Client: How does an antibody grip a patch where acidic loops and polar histidines surround a bulky tryptophan? It has to match charges, satisfy hydrogen bonds and cover nonpolar surface all at once. The target is an H-type lectin domain-containing protein from Paracoccus alkanivorans, and the binder is an Fv.

Target sequence: MKDIVEIQHDQEQTLVGELQILSATGELFNHVDEGLPMWASHGDRSVRVDVVFRTPFKESPVVTLGLTGIDSAHDQNLRFWLAARNVTPTGFTIECNTWDDTHIARAAISWHAIGAANPAA

Starting design: VH: EVKLVESGGGLVKPGGSLKLSCTASGITLSEYMFSWVRQIPEKRLEWVASIDGIGNTYYPDSVKGRFTISRDNVRNILYLQMSSLRSEDTALYYCARLYKPGYWGQGTLVTVSS VL: DIVMTQAAFSNPVTLGTSASISCRSTKSLLIYRDKNFLYWYLQKPGQSPQLLIYQGSKRASGVPDRFSSSGSGTDFTLRISRVEAEDVGVYYCAQLLHPTHTFGGGTKLEIK

This is the structural model for those sequences.
Amino acid sequence: MKDIVEIQHDQEQTLVGELQILSATGELFNHVDEGLPMWASHGDRSVRVDVVFRTPFKESPVVTLGLTGIDSAHDQNLRFWLAARNVTPTGFTIECNTWDDTHIARAAISWHAIGAANPAA
Amino acid sequence: EVKLVESGGGLVKPGGSLKLSCTASGITLSEYMFSWVRQIPEKRLEWVASIDGIGNTYYPDSVKGRFTISRDNVRNILYLQMSSLRSEDTALYYCARLYKPGYWGQGTLVTVSS
Amino acid sequence: DIVMTQAAFSNPVTLGTSASISCRSTKSLLIYRDKNFLYWYLQKPGQSPQLLIYQGSKRASGVPDRFSSSGSGTDFTLRISRVEAEDVGVYYCAQLLHPTHTFGGGTKLEIK
């Protein structure tokens, strides 16, 4: 298991009736500068980034993710799999996987969490 | 402050073996790619081994099969096991993180001589 | 393997003037986007090498802006404006393409 990193992106909050929408966009990782495994290795590799919601939900929200940018080596197949893991009222983990000979220099992400607003918040 | 300190160098006869150590502080070896780079007496730098954060190892043809890089994650020590040593392996051996931010130890001298 | 070629000596320079050090690779180092996977290291007398430039043109932390690197593909130049006495040493270019790395032979900078 690779170390989990906490994301520090500015989160936007939108309230629609009793729903809370939290979202953020920003860098997911940069592995090329420091020679980290998404770039400077091969085989199965992962980046895991913890997101802590700025305002908790009443119950676990639905989370959607999308890469908004990716820099990879130009002479190979691009391979990745993106998932939201361990979704709770207080946060979730972004997991980005790659495999084989793929080298990913950096990636950017956008996510949205939609769920019941916490009345006490 | 990151500190890399090499040890284990010395005089060895051709065909002999030697194990170099690099003790790291201020940095966790298993998080990054680390390398051994040697400096040949005529000032040339030559990469001889790397181990990445996953544990995969990499060597140039000049030392493949003779040198083995490894690490002890508990003690935070990087190793280079050298065997079948030749006179052309005489060099100052550095422990290094070549990628940014670029850390190098002070080196340990290996002399291969009859 | 990728061969990195440097001249062994630069022309000696007068303090305060500019110096240029060339590096040539046998294979293009343009790997992703517009970035070249070329690195420059300086070894001052009696010291271990230190990183100056990474990814073709980015200065490492603490490196003065009088150091710059240019070029793309196979031909690269490290330029030092306003050379100071502390800039004396051997400058190595290197490629850090996965899975192997190679260094140039080094170029010694000398002051007149």
């Amino acid at each position: 298991m690779k170390d989990i990193v906490e994301i520090q992106h500015d989160q936007e909050q939108t309230l629609v009736g009793e729903l809370q929408i939290l979202s953020a966009t920003g860098e997911l990782f940069n592995h090329v500068d420091e020679g980290l495994p998404m770039w400077a290795s091969h085989g199965d590799r992962s980046v895991r980034v913890d997101v802590v919601f700025r305002t908790p939900f009443k119950e676990s929200p639905v989370v959607t993710l999308g890469l908004t940018g990716i820099d990879s080596a130009h002479d190979q197949n691009l391979r990745f799999w993106l998932a939201a893991r361990n979704v709770t009222p207080t946060g979730f983990t972004i997991e980005c996987n790659t495999w084989d000979d793929t080298h990913i220099a950096r990636a950017a992400i956008s996510w949205h969490a939609i769920g019941a607003a916490n009345p006490a918040a | 402050e990151v500190k890399l300190v090499e040890s284990g160098g010395g005089l060895v006869k051709p065909g002999g073996s030697l194990k170099l150590s690099c003790t790291a502080s201020g940095i966790t070896l298993s998080e990054y790619m680390f390398s051994w780079v040697r400096q040949i007496p005529e000032k040339r730098l030559e990469w001889v081994a790397s181990i990445d954060g996953i544990g995969n190892t990499y060597y140039p043809d000049s030392v493949k099969g003779r040198f083995t890089i490894s690490r002890d994650n508990v003690r935070n020590i990087l190793y280079l096991q050298m065997s079948s040593l030749r006179s052309e392996d005489t060099a100052l051996y550095y422990c290094a993180r070549l990628y940014k931010p670029g850390y190098w130890g002070q080196g340990t001298l290996v002399t291969v001589s009859s | 393997d990728i061969v990195m070629t440097q001249a062994a000596f630069s022309n000696p320079v007068t303090l305060g003037t500019s110096a240029s050090i060339s590096c040539r690779s046998t294979k293009s180092l343009l790997i992703y986007r517009d970035k070249n996977f070329l690195y420059w290291y300086l070894q001052k007398p009696g010291q271990s090498p230190q990183l100056l430039i990474y990814q073709g043109s980015k200065r490492a932390s603490g490196v003065p802006d009088r150091f710059s690197s240019s070029g793309s593909g196979t031909d690269f130049t490290l330029r030092i404006s306003r050379v100071e006495a502390e800039d004396v040493g051997v400058y190595y270019c290197a490629q850090l393409l996965h899975p192997t790395h190679t260094f140039g032979g080094g170029t010694k900078l000398e002051i007149k």

Consultant: None of these binders has been made or assayed, so every structure and outcome is a prediction. Numbering runs sequentially along each chain, without an antibody scheme, and binder residues carry VH or VL.

Client: The first step takes VH Asn56 to Glu and VH Tyr99 to Arg. What happens?

Consultant: VH Asn56, in CDR-H2, hydrogen-bonds to target Ser41 and the backbone of His42, and rests against that histidine. VH Tyr99, in CDR-H3, lies against target Glu34, Gly35 and Trp39. The modelled interaction gets far weaker than in the starting design, which remains the running best. No reliable pose emerges, so the new contacts are unknown. Both edits put charge where a neutral residue fits, and either could be responsible.

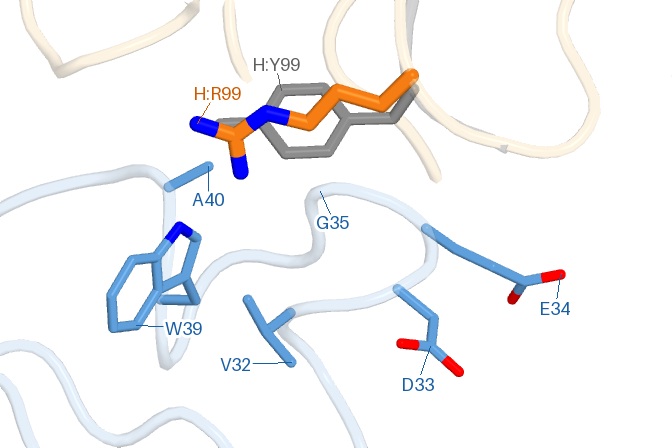
VH Tyr99 to Arg, overlaid on the earlier pose, with the old side chain gray, the new one orange and target residues, including Glu34, Gly35 and Trp39, blue. Dashes in these pictures mark polar contacts in a single prediction; a bond that most other predictions lack is treated as absent in the text.

Client: What about VH Asp52 to Phe with VH Asn56 to Thr?

Consultant: Both original CDR-H2 residues hydrogen-bond to target Ser41. The pair is predicted to impair binding severely, leaving the binder's placement uncertain. A phenyl ring cannot replace aspartate's hydrogen bond, and threonine has a shorter reach than asparagine, so both may contribute.

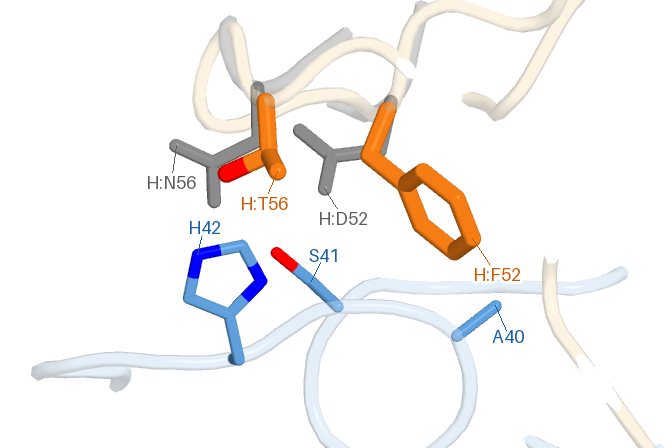
VH Asp52 to Phe and VH Asn56 to Thr, overlaid on the earlier pose beside target Ala40, Ser41 and His42.

Client: And VH Asn56 to Asp with VH Arg97 to Tyr?

Consultant: The asparagine holds target Ser41 and His42, while VH Arg97, in CDR-H3, forms a salt bridge with target Glu34. This variant badly underperforms in silico, with no trustworthy geometry. Tyrosine cannot keep the salt bridge, and aspartate lacks the amide's hydrogen-bond donor; either loss might explain it.

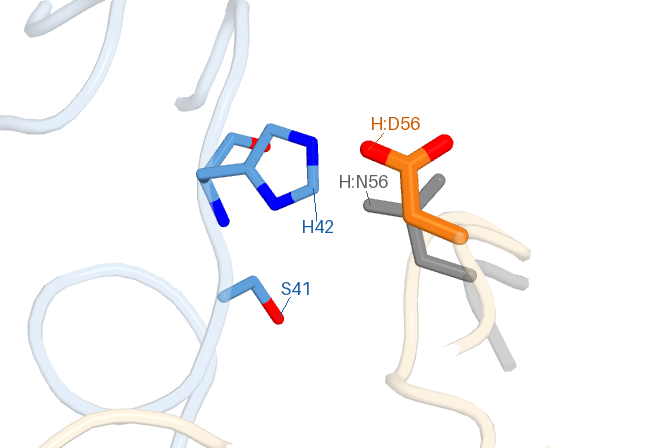
VH Asn56 to Asp, with target Ser41 and His42.

Client: How do VH Glu31 to Leu and VH Tyr99 to Thr fare?

Consultant: VH Glu31, in CDR-H1, sits near the like-charged target Asp3, and the tyrosine covers target Glu34, Gly35 and Trp39. Together the edits make the modelled interaction much weaker. The new contacts are unresolved, but losing the ring may cost more than easing the repulsion returns.

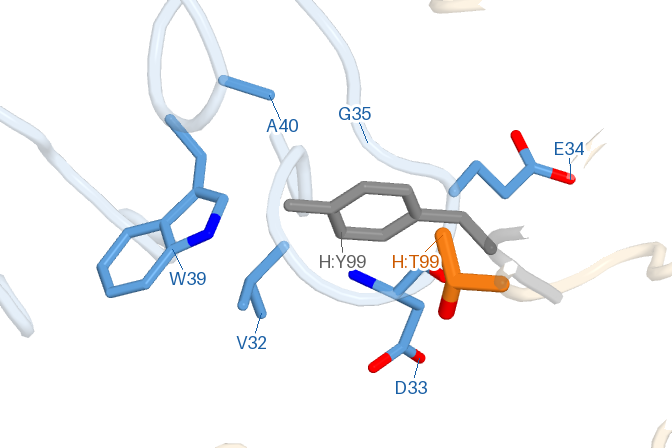
VH Tyr99 to Thr, overlaid on the earlier pose near target Glu34, Gly35 and Trp39.

Client: What does VL Arg33 to Asp do alone?

Consultant: That CDR-L1 arginine makes a salt bridge with target Asp71. Reversing its charge is predicted to impair binding greatly. There is no dependable structure to inspect, but an attraction probably becomes a repulsion between carboxylates.

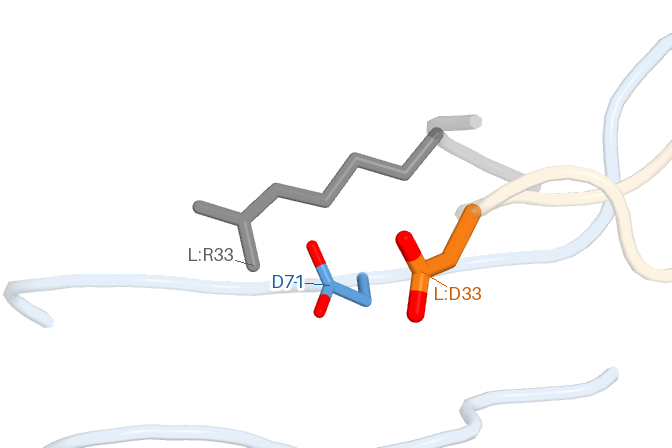
VL Arg33 to Asp, with target Asp71.

Client: Suppose VH Tyr99 to Arg comes with VL Tyr54 to Met?

Consultant: VH Tyr99 leans on target Glu34, Gly35 and Trp39, whereas VL Tyr54, in the framework, only grazes target Asp33. In silico, the pair underperforms the running best by a wide margin and finds no clear placement. I suspect the more engaged VH tyrosine, though this step cannot separate the edits.

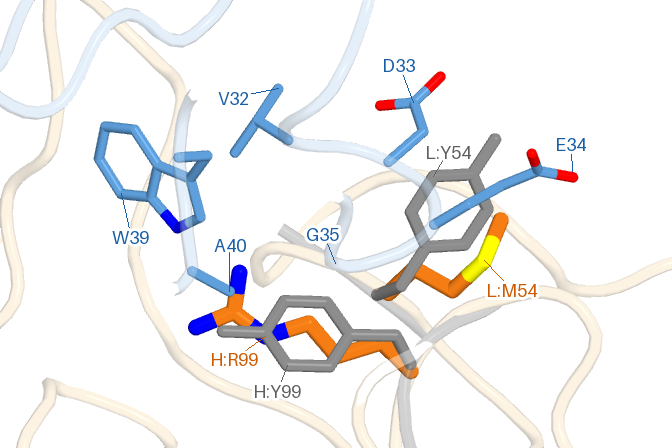
VH Tyr99 to Arg and VL Tyr54 to Met, overlaid on the earlier pose near target Asp33, Glu34 and Trp39.

Client: And VL His98 to Trp?

Consultant: This CDR-L3 histidine nestles against target Ala40, Ser41 and His103. With tryptophan, the modelled interaction gets far weaker. Its position is uncertain, but the larger, less polar ring may fit poorly among those neighbours.

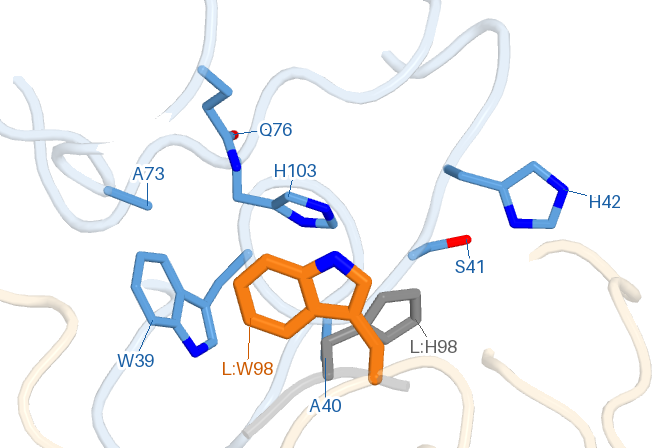
VL His98 to Trp, with target residues including Ala40, Ser41, His42 and His103.

Client: What comes of VH Tyr58 to Leu with VL Tyr54 to Gly?

Consultant: VH Tyr58, in CDR-H2, touches target His42 and hydrogen-bonds to it; VL Tyr54 brushes target Asp33. The combination is predicted to impair binding sharply, and no convincing complex results. Leucine gives up a hydrogen bond, while glycine may loosen the framework beside CDR-L2. This step alone cannot say which matters.

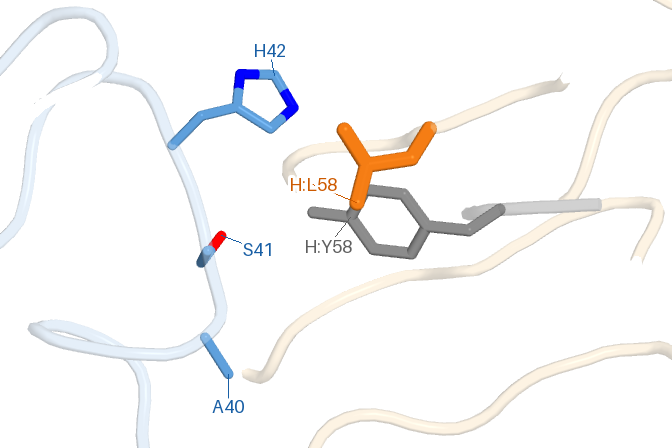
VH Tyr58 to Leu, with target Ala40, Ser41 and His42.

Client: How does VH Asn56 to Thr do by itself?

Consultant: It replaces the amide bonded to target Ser41 and His42, and it greatly underperforms in silico. The new contacts cannot be read with confidence. Since the glutamate and aspartate variants also fare poorly, albeit with other edits, asparagine's particular reach and neutral amide probably matter.

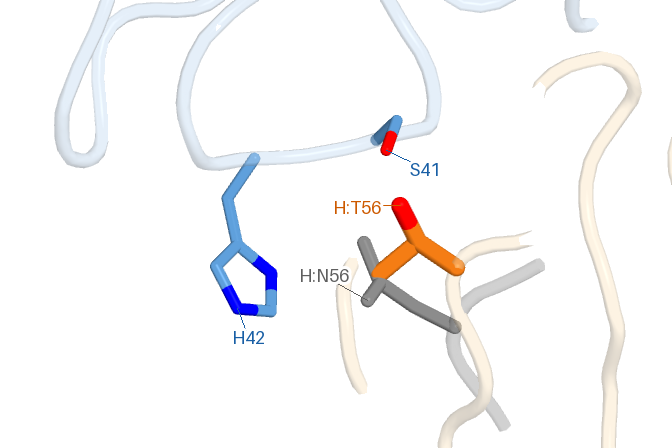
VH Asn56 to Thr, with target Ser41 and His42.

Client: And VH Tyr99 to Leu by itself?

Consultant: Here the ring lying on target Glu34, Gly35 and Trp39 becomes a branched aliphatic group. The modelled interaction gets much weaker, with no settled pose. I infer that hydrophobicity alone cannot replace tyrosine's flat shape and hydroxyl.

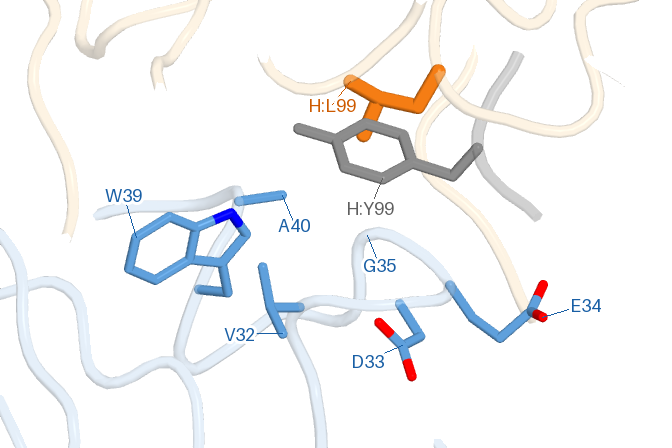
VH Tyr99 to Leu, with target residues including Glu34, Gly35 and Trp39.

Client: What about VH Lys100 to Glu plus VL His98 to Gln?

Consultant: VH Lys100, in CDR-H3, rests on target Asp33, their backbones hydrogen-bonded. The histidine meets target Ala40, Ser41 and His103. This step is predicted to impair binding heavily and leaves the arrangement unclear. Glutamate could in principle keep a backbone bond, but it brings negative charge to an acidic loop, and glutamine may miss the ring's packing.

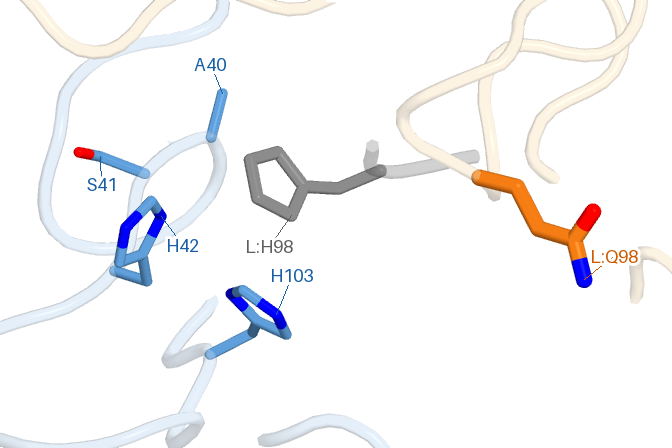
VL His98 to Gln, overlaid on the earlier pose beside target Ala40, Ser41, His42 and His103.

Client: And VH Tyr99 to Trp with VL Tyr54 to Lys?

Consultant: The first tyrosine contacts target Glu34, Gly35 and Trp39, and the second skims target Asp33. The variant underperforms severely in silico, and its contacts are undetermined. Even another aromatic may not fit in place of VH Tyr99, though the framework edit clouds that inference.

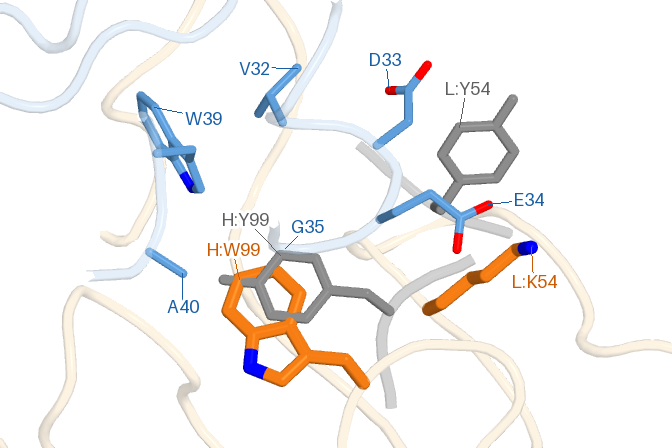
VH Tyr99 to Trp and VL Tyr54 to Lys, with target residues including Asp33, Glu34 and Trp39.

Client: What happens with VL Phe37 to Ser?

Consultant: This CDR-L1 phenylalanine presses against target Val32 and Trp39. The edit is predicted to improve binding and is carried forward in the new running best. Serine makes no lasting target contact, while VL Gln55, in CDR-L2, now meets target Val32. Removing bulk may let neighbours settle, but the contacts do not fully explain the gain.

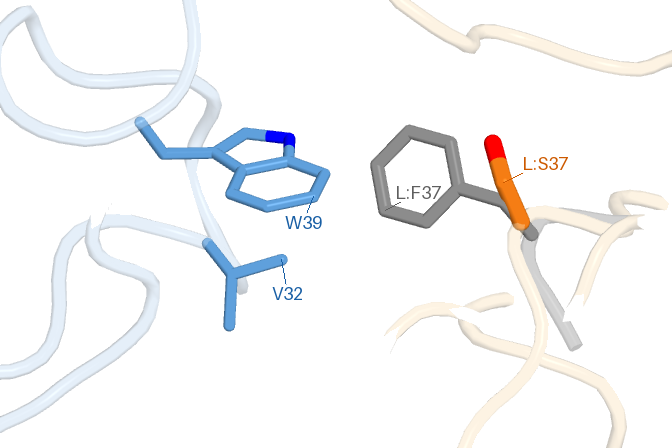
VL Phe37 to Ser, with target Val32 and Trp39.

Client: On that background, what about VH Tyr58 to Leu and VL Ile31 to Ala?

Consultant: In the running best, the tyrosine touches and hydrogen-bonds to target His42, and the CDR-L1 isoleucine lies against target Trp39. The pair outperforms that design in silico, so both edits are kept. VH Leu58 has no steady partner on the target. VL Ala31 still touches target Trp39 and makes a backbone-to-backbone hydrogen bond with target His74. VL Tyr32 regains target Val32 and Trp39, and VL Arg33 its salt bridge to target Asp71; like the backbone bond, these are contacts the starting design also has. Meanwhile VH Tyr99 loses touch with target Trp39.

A smaller side chain may help CDR-L1 seat itself, but neither edit can take sole credit. The leucine is at least tolerated here, which casts suspicion on its earlier companion, VL Tyr54 to Gly.

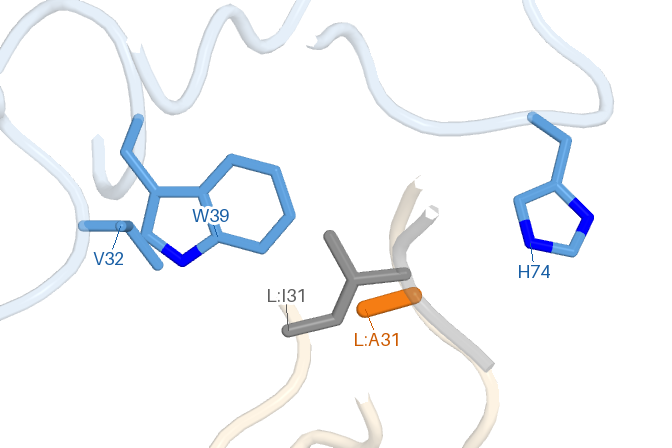
VL Ile31 to Ala, with target Val32, Trp39 and His74.

Client: Which design is best overall?

Consultant: The one combining VL Phe37 to Ser, VL Ile31 to Ala and VH Tyr58 to Leu. Its modelled interaction is far stronger than the starting design's, although confidence in the predicted interface is moderate.

Final design: VH: EVKLVESGGGLVKPGGSLKLSCTASGITLSEYMFSWVRQIPEKRLEWVASIDGIGNTLYPDSVKGRFTISRDNVRNILYLQMSSLRSEDTALYYCARLYKPGYWGQGTLVTVSS VL: DIVMTQAAFSNPVTLGTSASISCRSTKSLLAYRDKNSLYWYLQKPGQSPQLLIYQGSKRASGVPDRFSSSGSGTDFTLRISRVEAEDVGVYYCAQLLHPTHTFGGGTKLEIK

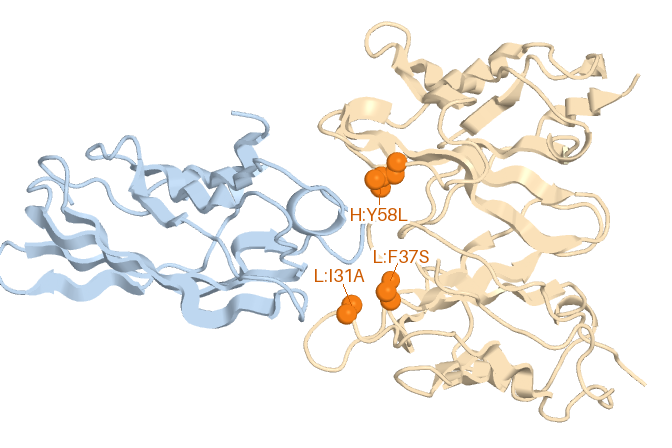
The whole final complex, with the target pale blue, the binder pale orange and side chains that differ from the start as orange spheres.

Client: So what does this target want from a binder?

Consultant: The predictions favor positive charges facing its carboxylates: VH Arg97 at target Glu34, VL Arg33 at target Asp71 and VL Lys58 at target Asp33. They favor short polar side chains at target Ser41, namely VH Asp52 and especially the amide of VH Asn56. Fitted rings supply packing: VH Tyr99 over target Glu34 and Gly35, VL His98 by target His42 and His103, and VL Tyr32 against target Val32 and Trp39. The case for VL Tyr32 and VL Lys58 rests on modelled contacts alone.

They argue against putting acids opposite the acidic residues, replacing VH Asn56 or VH Tyr99, or enlarging VL His98. Near target Trp39, they favor less bulk around the CDR-L1 tyrosine, with a small VL Ser37 and, less certainly, VL Ala31.